# Side-chain swaps in a nanobody designed against dihydroneopterin aldolase

Target, dihydroneopterin aldolase: MTGISPMLQAAMMLGLREWGTIRLEALVRQVDIGVHDHEKGKTQPLRFDIEVLVESNDAEDSIDDVLDYEYLEHSVDSALAFSRAELQETIARRILDSVMTPKSALAARVSLTKLDVMGFDSQLGCTLVRMPKSE

Starting nanobody (VHH): EVQLVESGGGLVQPGGSLRLSCAASGFTFDPIIMAWYRQAPGKGRELVAGIWFGGTTDYADSVKGRFTISRDNAKNTLYLQMNSLRPEDTAVYYCAARGIYSKDPTEFDHWGQGTLVTVSS

The site is largely helical. In the starting complex, target Phe82 is surrounded by residues from all three binder CDR loops and the framework. CDR2 also meets the target's charged Arg93, Arg94 and Asp97, while CDR3 lies along target Tyr71, Asp77, Ser78 and Ala81.

Every structure and binding outcome here comes from computational prediction rather than measurement. Residues are numbered sequentially along each chain, without an antibody scheme. Each design makes one swap in the reference, which is the best design so far and initially the starting nanobody.

## Design 1: F29K

Binder Phe29, in CDR1, has no stable contact with the target. With F29K in place, the binder is predicted to outperform the reference, and the swap is carried forward.

Lys29 only grazes target Asp65, and binder Ile100 loses its packing against target Pro102. The gain may come from removing an unused aromatic group or from placing a positive charge near an acidic patch.

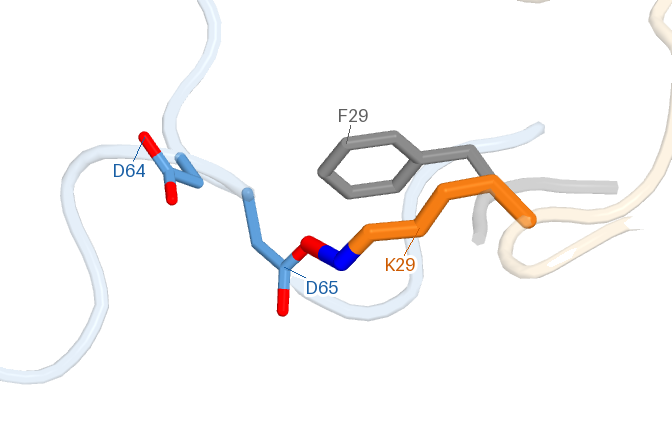
F29K near target Asp64 and Asp65, with the old side chain in gray, the new one in orange and target residues in blue. The close-ups each come from a single predicted structure, whose polar contacts are dashed; the text goes by what most predictions agree on, which may be fewer bonds.

## Design 2: D30S

Binder Asp30, in CDR1, lightly brushes target Thr101. The modeled complex suggests that D30S leaves binding about the same, so the reference stands.

Ser30 makes the same marginal contact, which suggests that the negative charge matters little here.

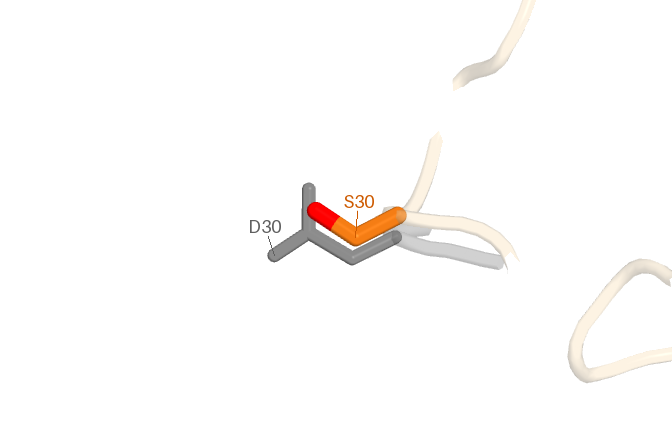
D30S, with no target residue near enough to be drawn.

## Design 3: G99L

Binder Gly99, in CDR3, just reaches target His74. For the G99L variant, predicted binding is on a par with the reference, and glycine stays.

Leu99 finds no lasting partner, while neighboring Ile100 trades target Thr101 for Pro102. The added bulk seems tolerated but unused.

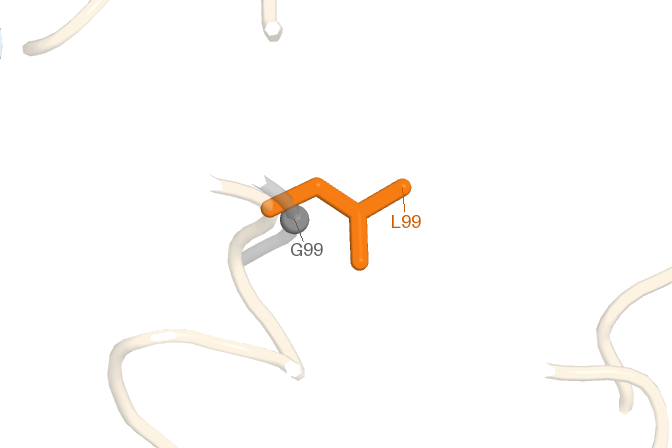
G99L, with no target residue within drawing range.

## Design 4: Y101P

Binder Tyr101, in CDR3, hydrogen-bonds to the backbone of target Asp64. Against the reference, Y101P is predicted to leave binding essentially unchanged, and it is not adopted.

Pro101 rests against target Tyr71, His74 and Ser75, and binder Lys29 now packs against target Asp65. However, the hydrogen bond is gone, and binder Ile100, Pro105 and Thr106 lose contact with target Thr101, His74 and Ala81, respectively. The gains and losses plausibly cancel.

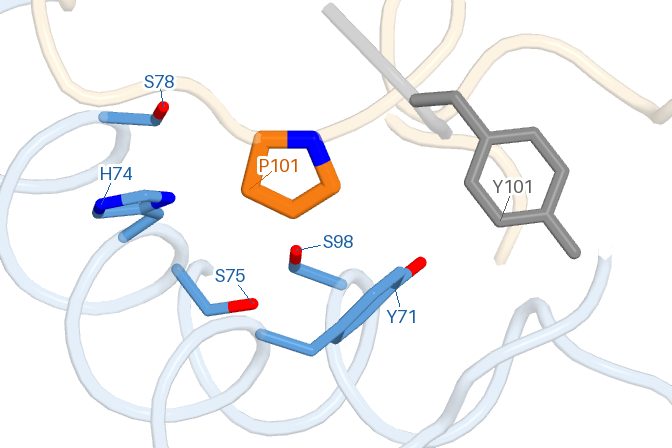
Y101P near target Tyr71, His74 and Ser75, with the old binder laid onto the new pose.

## Design 5: G54K

Binder Gly54, in CDR2, makes only glancing contact with target Asp97 and Arg130. Once G54K is made, the predicted interaction is strengthened, and this design becomes the reference.

Lys54 packs against target Asp97 and forms a backbone hydrogen bond with it. Binder Phe53 gains a backbone hydrogen bond to the same aspartate, and binder Thr56 gains packing there. Binder Trp52 exchanges packing against target Ala79 and Ser98 for a hydrogen bond to that serine, while binder Ile100 loses target Thr101. The likely benefit is a CDR2 loop better seated around Asp97. The positive charge may help, although no salt bridge appears.

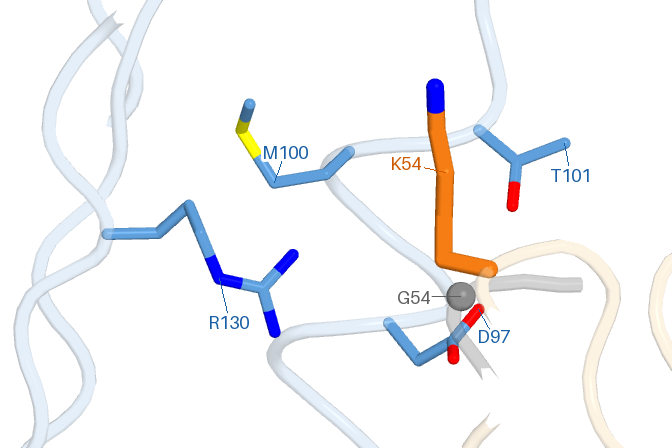
G54K beside target Asp97, Met100, Thr101 and Arg130.

## Design 6: F108E

Binder Phe108, in CDR3, lies against target Phe82. With F108E in place, the binder is predicted to underperform the reference by a wide margin, and the swap is dropped.

The variant cannot be placed reliably on the target, so its contacts are unknown. Glutamate probably disrupts the nonpolar cluster around target Phe82, replacing a ring with a charge that is costly to bury.

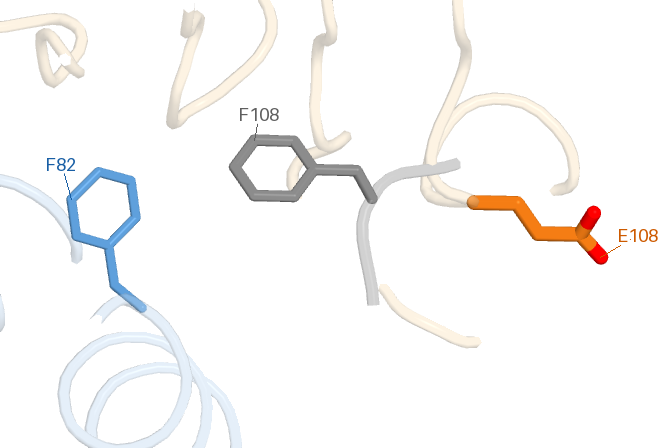
F108E beside target Phe82, with the variant laid onto the earlier design's pose.

## Design 7: I100L

Binder Ile100, in CDR3, contacts target Tyr71 and Pro102. The modeled complex suggests that I100L loosens binding relative to the reference, so isoleucine is kept.

Leu100 retains both partners. Elsewhere, binder Ile32 loses target Tyr71 and binder Trp52 gains packing against target Ser98. These contacts do not clearly explain the loss, though isoleucine's branching near the backbone may fit better.

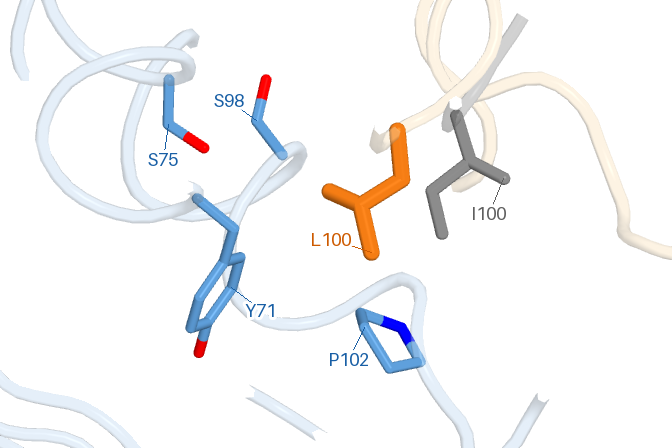
I100L among target Tyr71, Ser75, Ser98 and Pro102.

## Design 8: P105K

Binder Pro105, in CDR3, sits against target His74, Asp77 and Ser78. For the P105K variant, the computed result is a large loss of binding relative to the reference, and proline stays.

Lys105 forms a salt bridge with target Asp77 but gives up the other two partners and approaches the positive charge of target Arg29. Binder Ile32 also shifts from target Ser98 to Thr101. Repulsion, reduced packing and the loss of proline's rigidity may together outweigh the new ion pair.

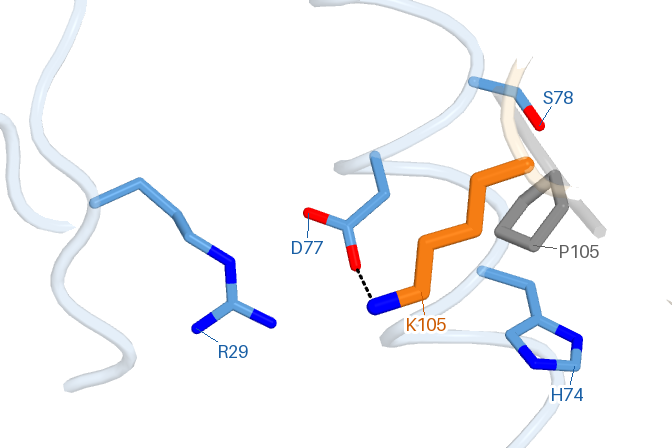
P105K near target Arg29, His74, Asp77 and Ser78.

## Design 9: K29G

Binder Lys29 has no persistent target contact in the current reference. K29G is predicted to give an equivalent binder, and lysine is retained.

Gly29 likewise has no steady partner. Since glycine does as well as lysine, the earlier gain from F29K probably owes more to removing phenylalanine than to adding charge.

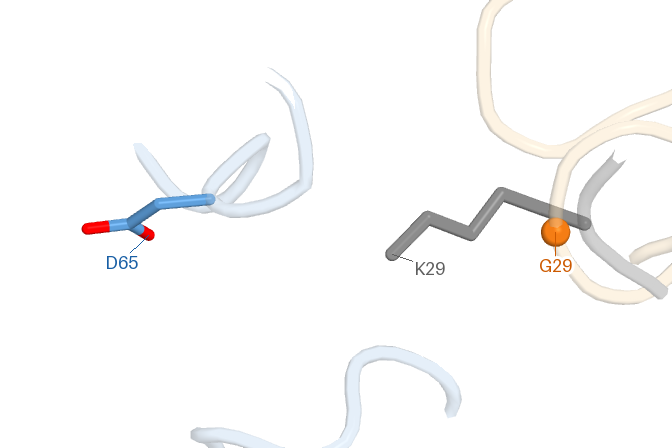
K29G near target Asp65.

## Design 10: I32A

Binder Ile32, in CDR1, packs against target Tyr71 and Ser98. Once I32A is made, the modeled interaction is preserved, and the reference is unchanged.

Ala32 merely skims target Ser98 and Thr101. Binder Ala35 gains contact with target Phe82, binder Arg98 hydrogen-bonds to the backbone of target Ser78, and binder Trp52 trades its hydrogen bond to target Ser98 for packing. These adjustments may compensate for the smaller side chain.

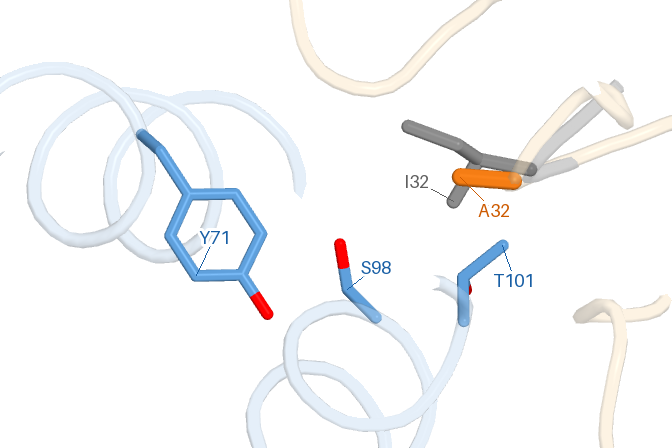
I32A near target Tyr71, Ser98 and Thr101.

## Design 11: W52F

Binder Trp52, in CDR2, spans target Phe82, Arg94 and Asp97 and hydrogen-bonds to target Ser98. With W52F in place, the binder is expected to underperform the reference, so tryptophan remains.

Phe52 keeps the three packing partners but has no ring NH to donate a hydrogen bond. Binder Ile32 loses target Tyr71, while binder Arg98 gains a hydrogen bond to the backbone of target Ser78. The smaller ring and its missing donor probably both contribute, since Design 10 loses the bond to target Ser98 without evident cost.

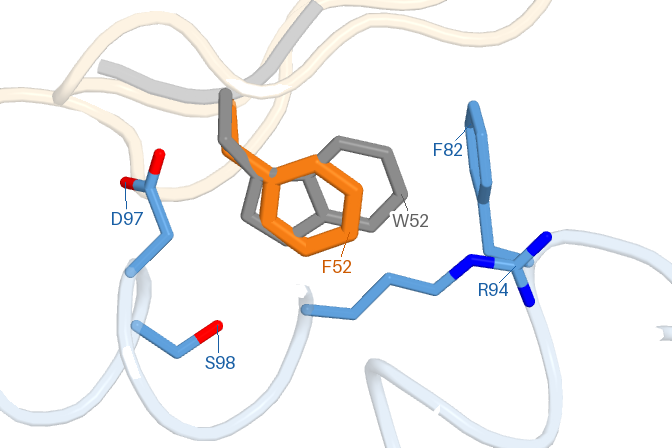
W52F among target Phe82, Arg94, Asp97 and Ser98.

## Design 12: R98L

Binder Arg98, in CDR3, leans on target Ser78. The modeled complex suggests that R98L tightens binding relative to the reference, and the swap is carried forward.

Leu98 hardly reaches that serine, so the contacts do not explain the gain. One possibility is that leucine avoids the cost of partly burying a charge that has no salt bridge to the target.

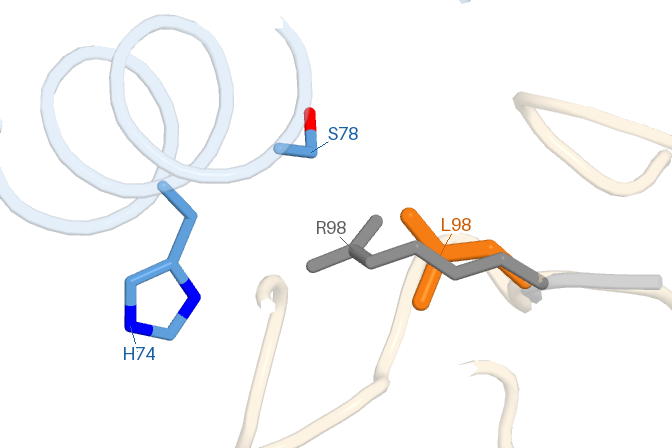
R98L near target His74 and Ser78.

## Design 13: W52S

In the new reference, binder Trp52 still packs against target Phe82, Arg94 and Asp97 and hydrogen-bonds to target Ser98. For the W52S variant, predicted binding falls far below the reference, and the swap is discarded.

No dependable model of the complex emerges. Serine is presumably too small to cover this surface. The milder loss with phenylalanine suggests that aromatic bulk provides much of tryptophan's value.

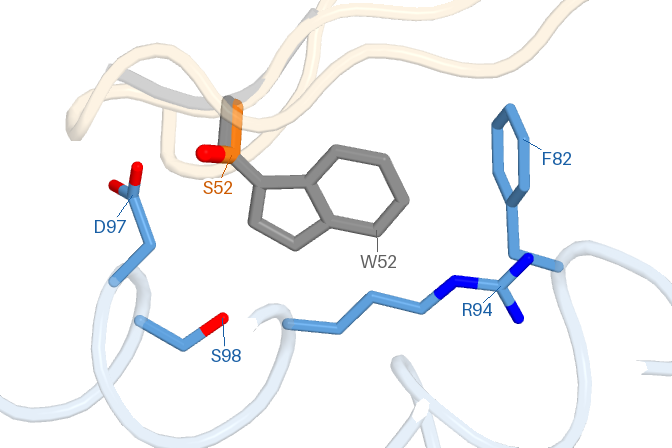
W52S near target Phe82, Arg94, Asp97 and Ser98, with the variant laid onto the earlier design's pose.

## Design 14: I32L

Binder Ile32 again starts in contact with target Tyr71 and Ser98. Against the reference, I32L is predicted to leave the binder about as good, and isoleucine stays.

Leu32 keeps target Ser98 and exchanges target Tyr71 for Thr101. Together with I32A, this suggests that the position accepts nonpolar side chains of varied size and shape.

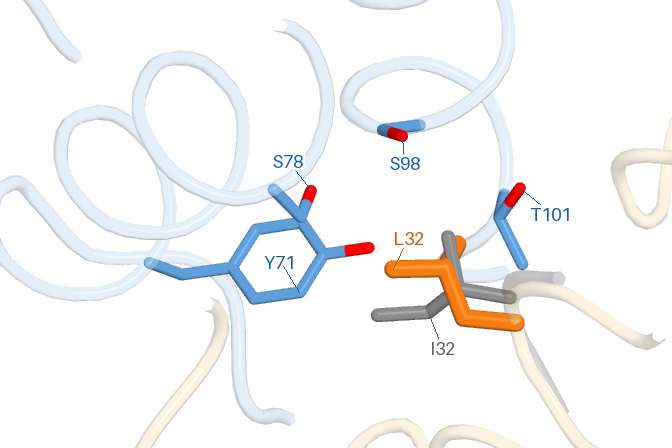
I32L near target Tyr71, Ser78, Ser98 and Thr101.

## Design 15: D58S

Binder Asp58, in CDR2, packs against target Phe82, hydrogen-bonds to target Ser83 and forms a salt bridge with target Arg94. Once D58S is made, the predicted interaction is severely undermined, and the reference stands.

The variant's placement is too uncertain to assign contacts. Serine is shorter and uncharged, so it cannot form the salt bridge and probably cannot link the three target residues as aspartate does.

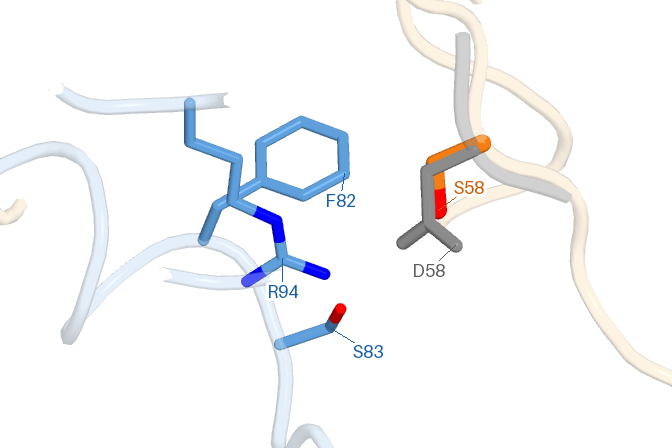
D58S near target Phe82, Ser83 and Arg94, with the variant laid onto the earlier design's pose.

## The resulting design

The best design overall is Design 12, which carries F29K, G54K and R98L. It is predicted to bind far better than the starting nanobody, and its interface is modeled with confidence.

Final sequence: EVQLVESGGGLVQPGGSLRLSCAASGFTKDPIIMAWYRQAPGKGRELVAGIWFKGTTDYADSVKGRFTISRDNAKNTLYLQMNSLRPEDTAVYYCAALGIYSKDPTEFDHWGQGTLVTVSS

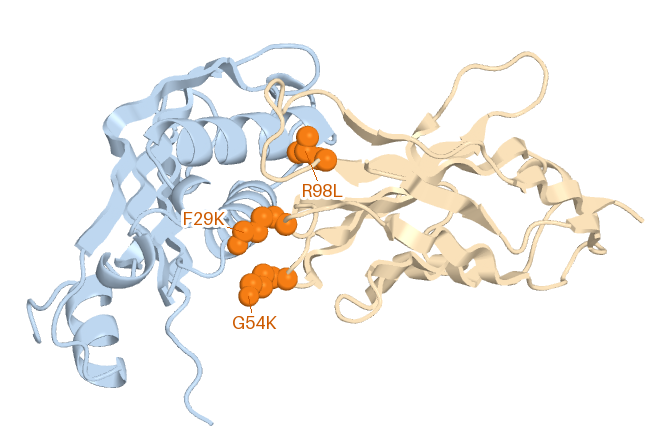
The whole final complex, with the target in pale blue, the binder in pale orange and side chains that differ from the start as orange spheres.

## What this target wants from a binder

The predictions favor a nonpolar enclosure for target Phe82, formed by binder Ile33, Leu47, Trp52 and Phe108, although the first two are untested. They favor tryptophan at binder position 52, for its broad ring and hydrogen-bond donor, and aspartate at 58, facing target Ser83 and Arg94. Lysine at binder position 54 appears to help CDR2 settle around target Asp97.

In CDR3, the preferred residues are leucine over arginine at 98, isoleucine over leucine at 100, and proline over lysine at 105. Binder positions 30, 32, 99 and 101 tolerate the swaps tried. Binder Lys29 forms a salt bridge with target Asp64 in the final model, but the glycine result suggests that this pairing is optional.

The predictions argue against phenylalanine at binder position 29, a smaller side chain at 52, loss of the carboxylate at 58 and an acidic residue at 108. They also disfavor gaining a salt bridge at 105 when it sacrifices packing and brings a positive charge close to target Arg29.